# Mutating an antibody Fv against a YqcC-like protein

The target is a YqcC-like domain-containing protein from Gammaproteobacteria. Its binding site spans several helices and two loops, mixing hydrophobic side chains, charged residues and exposed backbone.

Target sequence: MASHHQIESLLIDLEASLRNSGLWAAESPGAEALASTEPFAVDTMPLQGWLQFIFIPRMRVLLEAGAPMPANCAVLPVAQEAFDSVNRDLFAVIASLDKLISEA

Starting Fv: VH: QVQLVQSGAEVKKPGASVKVSCKAFGYTFTHFYMHWVRQAPGQGLEWVGWINPYNGDTNYAQKFQGRVTMTRDTSISTAYMELSRLRSDDTAVYYCARFPSAPFPTEGRAYWGQGTMVTVSS VL: DIQMTQSPSSVSASVGDRVTIACRASQSILESLNWYQQRPGKAPQLLIYAASRLQSGVPSRFSGSGSGTDFTLTINSLQPEDFATYYCQQILGQRVTFGGGTKLEIK

The two are predicted to dock like this:
Amino acid sequence: MASHHQIESLLIDLEASLRNSGLWAAESPGAEALASTEPFAVDTMPLQGWLQFIFIPRMRVLLEAGAPMPANCAVLPVAQEAFDSVNRDLFAVIASLDKLISEA
Amino acid sequence: QVQLVQSGAEVKKPGASVKVSCKAFGYTFTHFYMHWVRQAPGQGLEWVGWINPYNGDTNYAQKFQGRVTMTRDTSISTAYMELSRLRSDDTAVYYCARFPSAPFPTEGRAYWGQGTMVTVSS
Amino acid sequence: DIQMTQSPSSVSASVGDRVTIACRASQSILESLNWYQQRPGKAPQLLIYAASRLQSGVPSRFSGSGSGTDFTLTINSLQPEDFATYYCQQILGQRVTFGGGTKLEIK
């Protein structure tokens, strides 16, 4: 309960951080891109697209349903390779999310 | 192309320990959890646990708590599972595996090692 | 832990038959369910992920349906290579659970 509330708050912070970093897209990449079968949809969108259009919406569905948090959420190492090191706020939010999700 | 290659078959006596290795090829080892699953002869699949290779965190099935230890060596992209105080009912094929990432249904990939037969007999 | 109850435990069928295998979760797992095929002496192979999505290279005679707690795998027009053991797997949350398996045998 408390960890779910914290995760919900961090998803809001993640959206804000993506917007502030200029990484939030105005338009969906389309149904074909969203149907990617590759990890992090790496073949059809950049990591910020996966965060915006797959990760955040899916996590909100899990939270709304009261579902247990997933074990396979290790986003930080992928983000460290994909994003410039100047995105300190973005990395901090992602690190907090990874930690809380793995402990829930 | 992704491949998981496991160490060879083991024969052990009751009370001993076994350590099985799983070397990953063709992907960034630290980006995905590694799972261990066993299958006794003629029986179903039984999940043993996972390790996060990035930070070393683990989660074990309740049945194996206190007897199993999962580790990794990121410099050689290798995961390990050690099972102690072996019993005859630990005789099984032990698999390492990478599963599709849930809850993110856009990742439809699964990879299994070839399996390691562990035989525990007196 | 989330328990997965798979039924039937075995089924005898003929080439050309339709077979349906059921899997029930002890609580909602949304669509976080996979189906595997295992031939004797081999590692399992993924057939279906996310309850209904067909893995690349899997014949279209395989289909999956369901969400929440009740899931089915359907095999239309059985072929000789389909005689194997089938497992469901839930991967929602921190721990993984397999169904008990369904052995599909030639009649």
């Amino acid at each position: 309960m408390a960890s779910h509330h914290q995760i919900e708050s961090l998803l809001i912070d993640l959206e804000a951080s993506l917007r502030n970093s200029g990484l939030w897209a105005a338009e969906s990449p389309g149904a074909e891109a969203l149907a990617s079968t590759e990890p992090f949809a790496v073949d059809t969108m950049p990591l910020q697209g996966w965060l915006q259009f797959i990760f955040i919406p899916r996590m909100r569905v899990l939270l709304e349903a009261g579902a247990p948090m997933p074990a396979n959420c290790a986003v930080l190492p992928v983000a460290q390779e994909a994003f410039d090191s100047v995105n300190r706020d973005l990395f901090a939010v992602i690190a907090s999310l990874d930690k809380l999700i793995s402990e829930a | 192309q992704v491949q998981l290659v496991q160490s060879g078959a083991e024969v052990k006596k009751p009370g001993a320990s076994v350590k099985v290795s799983c070397k990953a090829f063709g992907y960034t080892f630290t980006h995905f959890y590694m799972h261990w699953v066993r299958q006794a002869p003629g029986q179903g699949l039984e999940w043993v646990g996972w390790i996060n290779p990035y930070n070393g965190d683990t989660n074990y099935a309740q049945k194996f708590q206190g007897r199993v230890t999962m580790t990794r060596d990121t410099s050689i992209s290798t995961a390990y599972m050690e099972l102690s105080r072996l019993r005859s009912d630990d005789t099984a094929v032990y698999y390492c595996a990478r599963f599709p990432s849930a809850p993110f249904p856009t990742e439809g990939r699964a990879y299994w090692g070839q399996g390691t037969m562990v035989t525990v007999s007196s | 832990d989330i328990q997965m109850t798979q039924s039937p435990s075995s089924v005898s069928a003929s080439v050309g038959d339709r077979v349906t295998i059921a899997c029930r979760a002890s609580q909602s797992i949304l669509e976080s369910l996979n189906w595997y095929q295992q031939r004797p002496g081999k590692a399992p192979q993924l057939l279906i992920y996310a309850a209904s999505r067909l893995q690349s290279g899997v014949p279209s005679r395989f289909s999956g349906s369901g969400s929440g707690t009740d899931f089915t795998l359907t095999i239309n027009s059985l072929q000789p290579e389909d005689f194997a053991t089938y497992y469901c797997q839930q991967i929602l949350g921190q721990r993984v659970t397999f169904g008990g398996g369904t052995k599909l045998e030639i009649k």

Numbering runs sequentially along each chain and follows no antibody scheme. All structures and outcomes here are computed predictions, so real binding may differ.

## Step 1: heavy-chain Tyr33Pro and Ser101Trp

Heavy-chain Tyr33 in CDR-H1 lies against target Ala71 and Asn72 and hydrogen-bonds to the Ala71 backbone. Heavy-chain Ser101 in CDR-H3 only grazes Asn72.

The predicted affinity conferred by the pair trails that of the running best, so the starting design stays. The tryptophan reaches target Phe40, Trp50, Cys73 and Val75, but the proline keeps only Asn72. Losing the tyrosine may outweigh the new packing, though neither mutation is isolated.

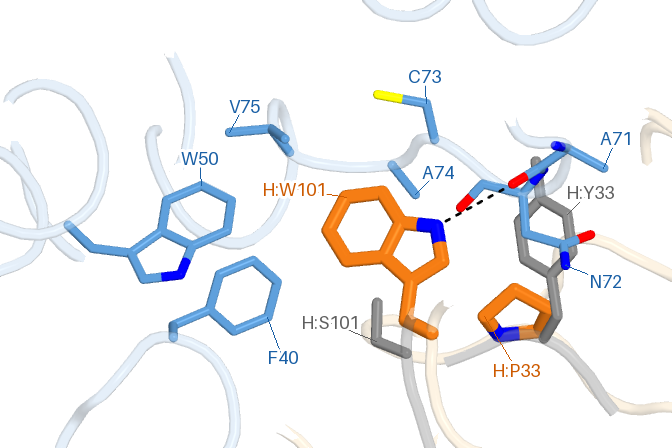
Heavy-chain Tyr33Pro and Ser101Trp near target Phe40, Trp50 and Asn72, with old side chains gray, new ones orange and target residues blue. Dashes in these pictures mark polar contacts in a single prediction; the description keeps to bonds found in a majority of the models.

## Step 2: heavy-chain Pro103Leu

This CDR-H3 proline touches target Pro70, and its backbone hydrogen-bonds to target Arg58.

Binding after Pro103Leu is predicted to improve, and the mutation is kept. Leucine retains Pro70 without the hydrogen bond, while heavy-chain Ala102 and Pro105 pick up target Pro70 and Arg58. Other loop contacts disappear, so the benefit may come from CDR-H3 resettling once proline's backbone restraint is gone.

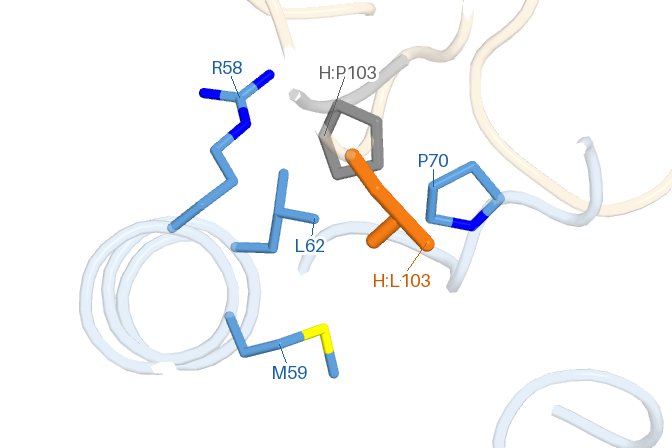
Heavy-chain Pro103Leu beside target Arg58, Met59, Leu62 and Pro70.

## Step 3: heavy-chain Ser101Asp

The serine sits at the edge of contact with target Asn72 and Cys73.

The modelled outcome against the running best is a loss, so serine stays. Aspartate gains nothing, and contacts from heavy-chain Ala102 to target Pro70 and light-chain Leu30 to target Ala65 disappear. A carboxylate without a charge partner is probably costly to desolvate here.

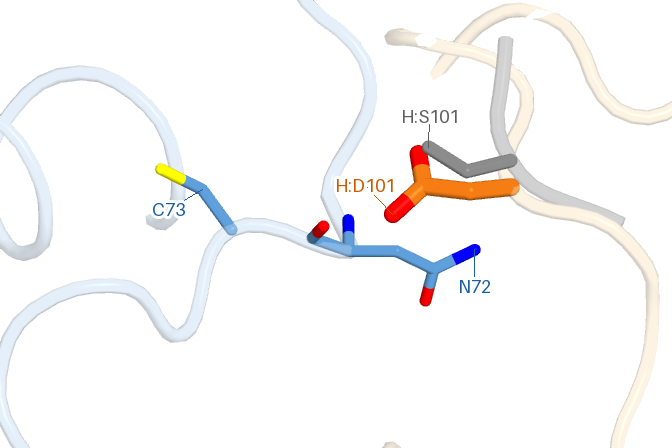
Heavy-chain Ser101Asp beside target Asn72 and Cys73.

## Step 4: heavy-chain His31Tyr and Thr106Gly, light-chain Val96Phe

The histidine rests on target Pro77 and Val78 and hydrogen-bonds to Glu81. The threonine bonds to the target Ser36 backbone, and the CDR-L3 valine has no stable contact.

Binding by this variant is expected to surpass that of the running best, and all three mutations carry forward. The tyrosine covers the same helix residues and adds a backbone hydrogen bond with target Ala74, while glycine gives up the Ser36 bond. Target Asn72 gains packing from the phenylalanine and a bond from the heavy-chain Phe99 backbone. Either new aromatic could contribute.

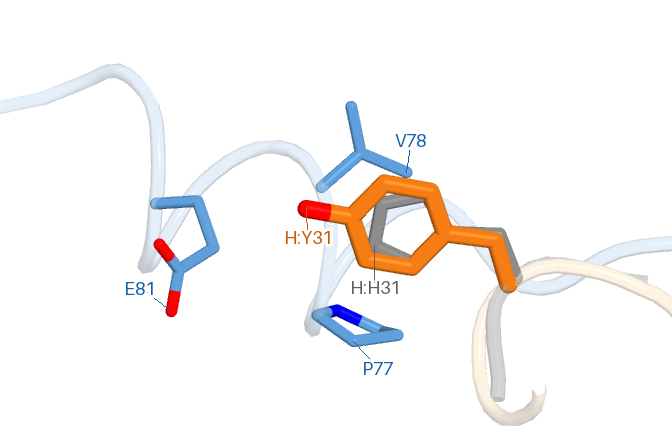
Heavy-chain His31Tyr beside target Pro77, Val78 and Glu81.

## Step 5: heavy-chain Tyr33Arg

The tyrosine now spans target Ala71, Asn72 and Cys73.

The computed affinity with Tyr33Arg falls below that of the running best, and tyrosine stays. Arginine hydrogen-bonds to target Ser102 but leaves Cys73, and heavy-chain His35 and Phe99 lose their bonds to target Asn72. The ring likely helps seat this target loop, which also fits step 1.

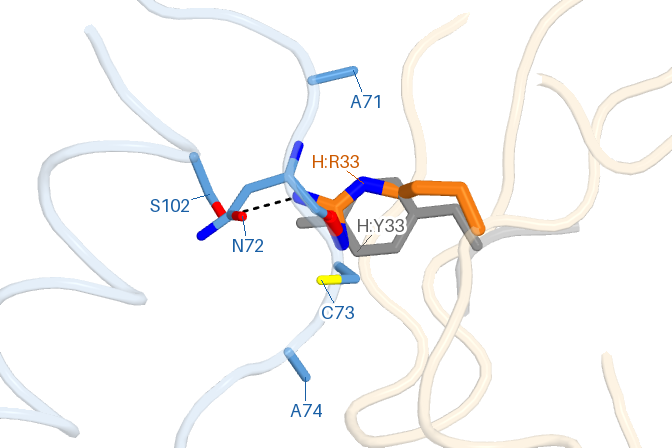
Heavy-chain Tyr33Arg near target Ala71, Asn72, Cys73 and Ser102.

## Step 6: heavy-chain His35Asn

This CDR-H1 histidine hydrogen-bonds to target Asn72.

Predicted binding after His35Asn is about unchanged, and the mutation is not adopted. The shorter asparagine loses contact, but hydrogen bonds appear elsewhere, including one from heavy-chain Ser101 to target Asn72. These may compensate.

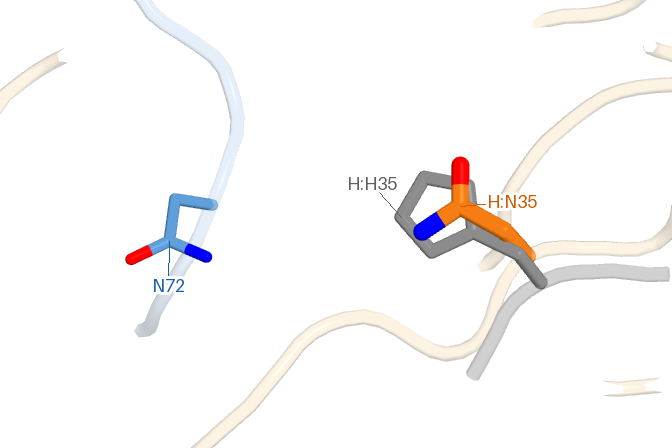
Heavy-chain His35Asn beside target Asn72.

## Step 7: heavy-chain Phe32Ala

The CDR-H1 phenylalanine lies against target Pro39 and Phe40.

Compared with the running best, the predicted outcome is a loss, so phenylalanine stays. Alanine reaches neither residue, and heavy-chain Tyr33 and Phe99 lose contacts with target Cys73 and Asn72. The ring probably supplies hydrophobic packing while steadying its neighbours.

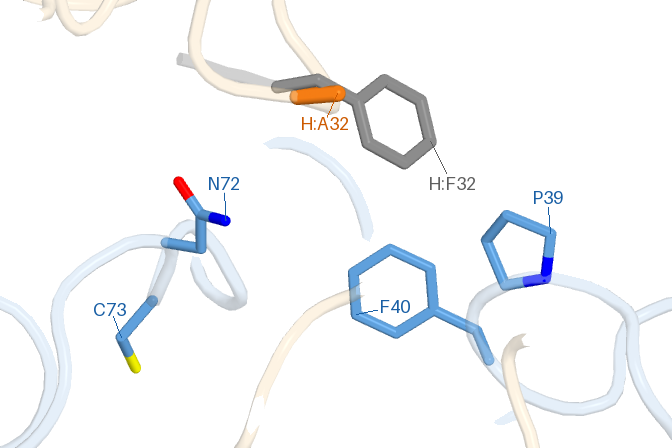
Heavy-chain Phe32Ala near target Pro39, Phe40, Asn72 and Cys73.

## Step 8: heavy-chain Ser101Lys, light-chain Tyr49His

The serine skims target Asn72 and Cys73, and the framework tyrosine just reaches target Thr37.

Modelled binding by this variant trails that of the running best, and both mutations are dropped. Histidine makes no lasting contact. Lysine presses on target Asn72, which loses its bonds to heavy-chain His35 and Phe99. Tryptophan, aspartate and lysine may all be too large to replace this serine, although only aspartate is tested alone.

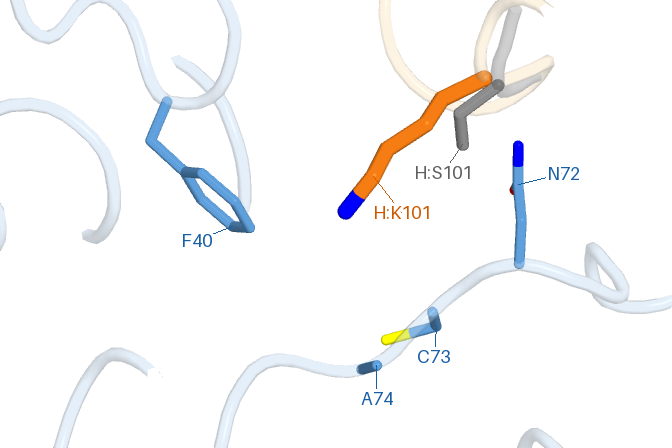
Heavy-chain Ser101Lys near target Phe40, Asn72 and Cys73.

## Step 9: heavy-chain Tyr31Phe and Glu107Gly, light-chain Phe96Val

The tyrosine contacts target Pro77, Val78 and Glu81, with a backbone bond to Ala74. The glutamate rests on target Pro39, and the light-chain phenylalanine on target Asn72.

The predicted affinity conferred by the trio is below that of the running best, so none is kept. Heavy-chain Phe31 preserves the helix packing, but the Ala74 bond, the Pro39 contact and the light-chain packing on Asn72 all go. Any of these could explain the drop.

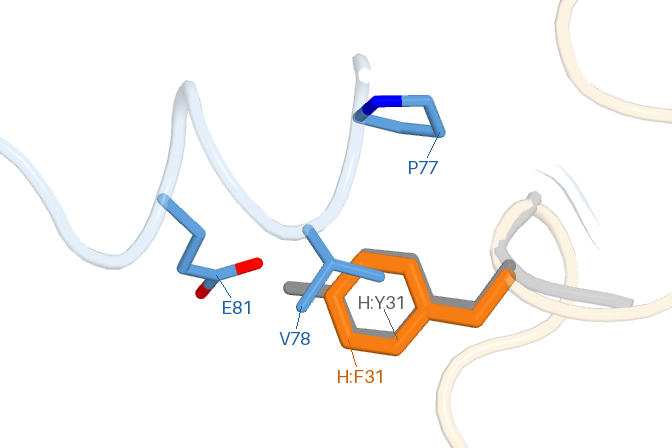
Heavy-chain Tyr31Phe beside target Pro77, Val78 and Glu81.

## Step 10: heavy-chain Tyr31Phe and Glu107Gly

The same tyrosine on the target helix and glutamate on target Pro39 are replaced, this time with light-chain Phe96 retained.

Binding after this pair is computed to be about the same, and the running best stands. The Ala74 bond and Pro39 contact go again, perhaps offset by a backbone bond between heavy-chain Gly108 and target Thr37. Only light-chain position 96 differs from step 9, which points to its phenylalanine as a useful partner for target Asn72.

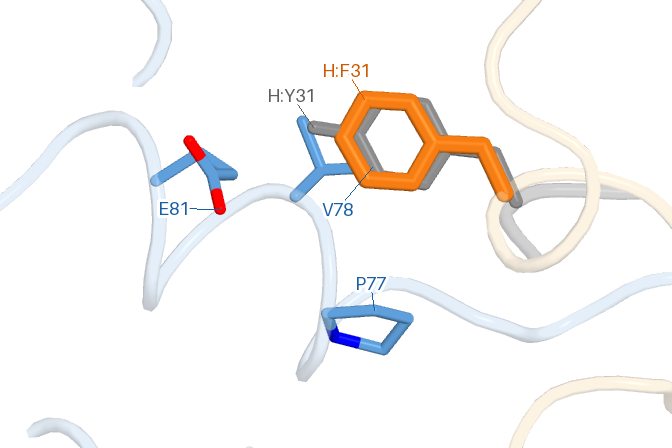
Heavy-chain Tyr31Phe with target Pro77, Val78 and Glu81.

## Step 11: heavy-chain Thr30Ile and Ala102Ile

The threonine brushes target Pro77. The alanine touches target Pro70 and bonds to Arg58 through its own backbone.

The expected outcome relative to the running best is a gain, and both mutations carry forward. Heavy-chain Ile102 keeps the alanine's contacts and adds target Leu62, while heavy-chain Pro105 meets target Ile54. Heavy-chain Ile30 remains peripheral. Better filling of the hydrophobic patch is a plausible reason, though the mutations are not tested separately.

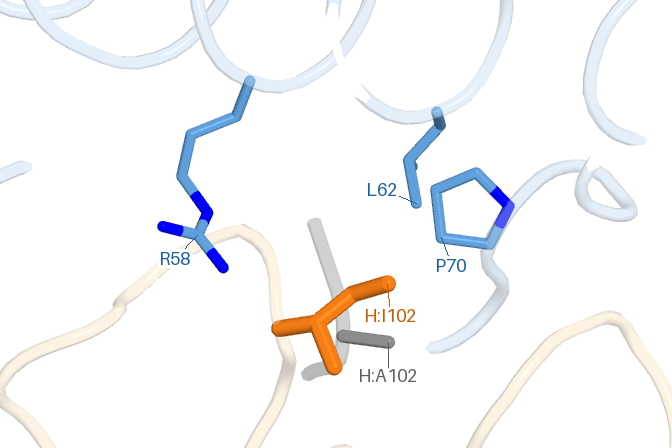
Heavy-chain Ala102Ile beside target Arg58, Leu62 and Pro70.

## Step 12: heavy-chain Gly106Trp

The glycine from step 4 makes only glancing contact with target Ser36 and Thr37.

Predicted binding by the Gly106Trp variant surpasses that of the running best, and it is kept. The indole lies against target Ala35 and Thr37, and heavy-chain Tyr31 and Tyr33 form backbone bonds with target Ala74 and Asn72. Although a few other contacts go, the broad ring probably helps by covering surface that glycine leaves open.

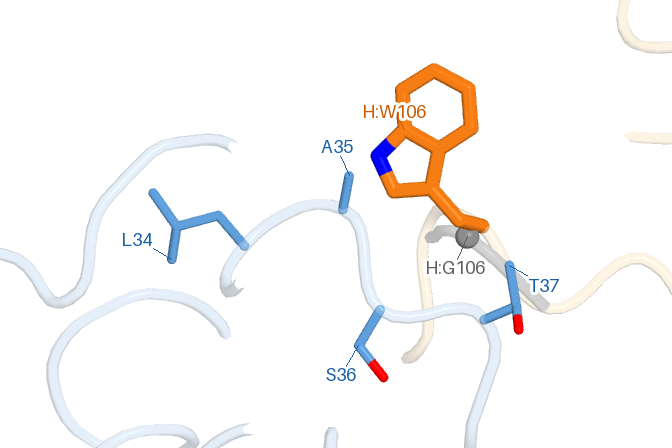
Heavy-chain Gly106Trp beside target Leu34, Ala35, Ser36 and Thr37.

## Step 13: heavy-chain Tyr31Phe and Pro105Arg, light-chain Phe96Trp

The tyrosine engages target Ala74, Pro77 and Val78. The proline sits on target Ile54 and Arg58, and the light-chain phenylalanine on target Asn72.

The modelled affinity of this combination falls far below that of the running best, and it is dropped. Both new aromatics keep their predecessors' contacts, but arginine loses Ile54 and puts a positive charge beside target Arg58. Repulsion is the leading suspect, though the other mutations may contribute.

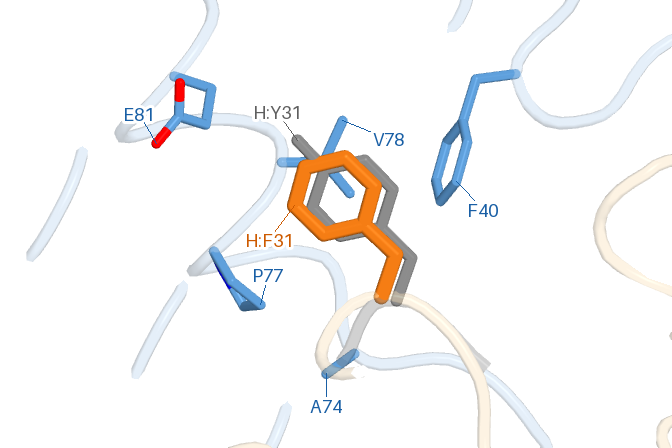
Heavy-chain Tyr31Phe near target Ala74, Pro77, Val78 and Glu81.

## Step 14: light-chain Leu30Trp and Phe96Ser

The CDR-L1 leucine lightly touches target Leu62, Ala65 and Ala67, while the phenylalanine lies against target Asn72.

Binding after this pair is predicted to be greatly reduced, and neither is kept. The Fv cannot be placed reliably on the target, so contacts cannot explain the result. A cost from removing the phenylalanine would fit steps 9 and 10.

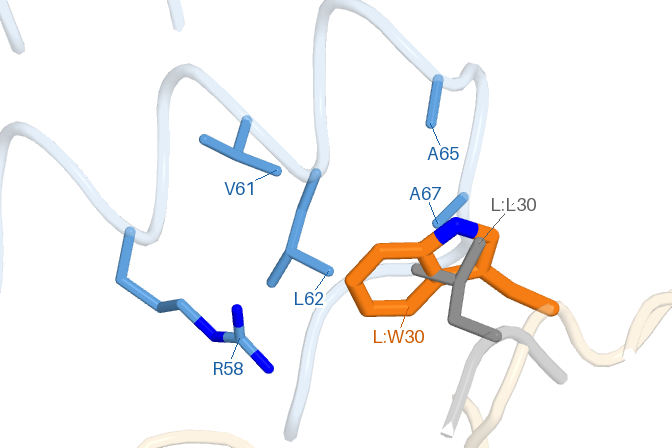
Light-chain Leu30Trp with target Leu62, Ala65 and Ala67.

## Step 15: light-chain Gly93Ser

This CDR-L3 glycine runs loosely alongside target Pro68 through Ala71.

The computed outcome against the running best is a loss, so glycine stays. Serine meets target Pro68 and light-chain Gln94 gains target Ala71, so the contacts do not explain the decline. The loop may need a backbone shape that favors glycine.

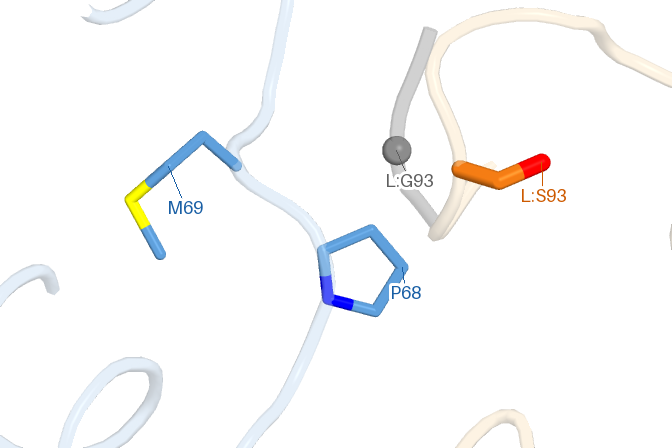
Light-chain Gly93Ser beside target Pro68 and Met69.

## Step 16: light-chain Leu92Tyr

The CDR-L3 leucine rests on target Ala67 and Pro68.

Expected binding by the Leu92Tyr variant resembles that of the running best, and leucine stays. Tyrosine covers the same two residues, suggesting that this spot accepts either side chain without rewarding the extra size.

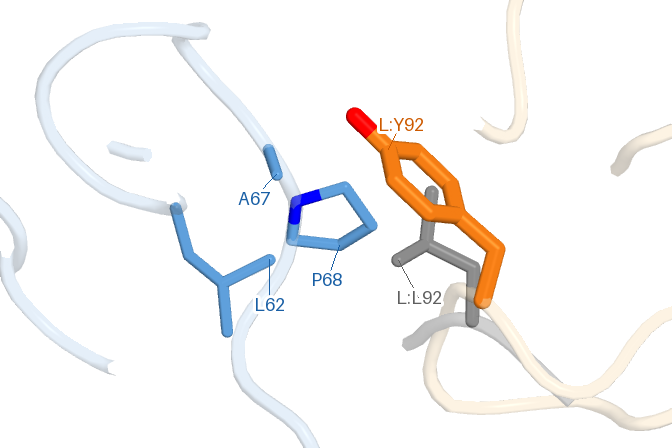
Light-chain Leu92Tyr near target Leu62, Ala67 and Pro68.

## Step 17: heavy-chain Glu107Gly

The CDR-H3 glutamate lies against target Pro39.

The predicted affinity conferred by Glu107Gly trails that of the running best by a wide margin, so glutamate stays. Glycine loses Pro39, and heavy-chain Tyr33 loses its backbone bond with target Asn72. The same mutation is tolerated alongside Tyr31Phe in step 10, so context seems to matter. Perhaps the loop needs more support now that it carries heavy-chain Ile102 and Trp106.

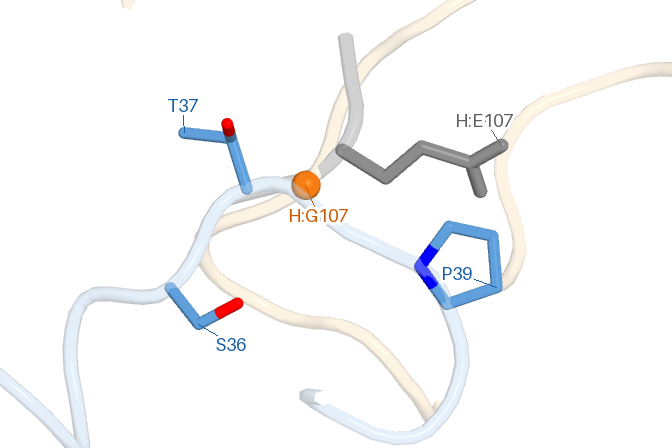
Heavy-chain Glu107Gly beside target Ser36, Thr37 and Pro39.

## Step 18: heavy-chain Tyr54Ser, Leu103Trp and Pro105Trp

The CDR-H2 tyrosine contacts target Leu76 and Pro77 and hydrogen-bonds to Gln80. The leucine meets target Phe55, Met59 and Pro70, and the proline meets target Ile54 and Arg58.

Modelled binding after these mutations is reduced, and none is kept. Serine retains only Pro77. Heavy-chain Trp103 contacts target Leu62 and Pro70, while heavy-chain Trp105 spreads over the patch around target Phe40 and Trp50. Target Asn72 loses its bonds to heavy-chain His35, Phe99 and Pro100. The bulky rings may displace CDR-H3, and losing the tyrosine may add to the cost.

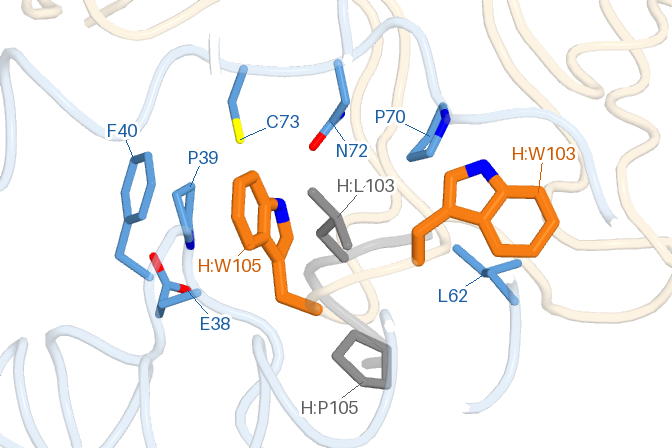
Heavy-chain Leu103Trp and Pro105Trp near target Pro39, Phe40, Leu62, Pro70 and Asn72.

## The resulting design

The best design is the one from step 12, predicted to bind far better than the start. It carries heavy-chain Thr30Ile, His31Tyr, Ala102Ile, Pro103Leu and Thr106Trp (by way of glycine), plus light-chain Val96Phe.

Final Fv: VH: QVQLVQSGAEVKKPGASVKVSCKAFGYTFIYFYMHWVRQAPGQGLEWVGWINPYNGDTNYAQKFQGRVTMTRDTSISTAYMELSRLRSDDTAVYYCARFPSILFPWEGRAYWGQGTMVTVSS VL: DIQMTQSPSSVSASVGDRVTIACRASQSILESLNWYQQRPGKAPQLLIYAASRLQSGVPSRFSGSGSGTDFTLTINSLQPEDFATYYCQQILGQRFTFGGGTKLEIK

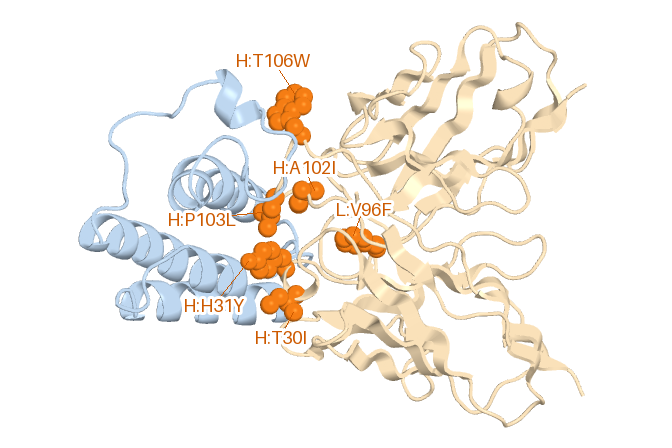
The final complex, with the target pale blue, the binder pale orange and side chains that differ from the start as orange spheres.

## What this target wants from a binder

The predictions favor enclosing target Asn72, with aromatic packing from heavy-chain Tyr33 and light-chain Phe96, hydrogen bonds from the CDR-H3 backbone, and a small serine at heavy-chain 101. Rings at heavy-chain 31 and 54 cover the helix around target Pro77, while heavy-chain Phe32 and Phe104 (the latter never varied) cover target Pro39 and Phe40.

In CDR-H3, they favor aliphatic side chains at 102 and 103 around target Pro70, proline at 105, tryptophan at 106 over target Ala35 and Thr37, and glutamate at 107 beside that tryptophan. Light-chain 93 prefers glycine to serine, while light-chain 92 and heavy-chain 35 show some tolerance.

They argue against stripping the rings from heavy-chain 32 and 33 or light-chain 96, adding charge at heavy-chain 101, placing a positive side chain beside target Arg58, or adding bulk at the expense of the hydrogen bonds to target Asn72.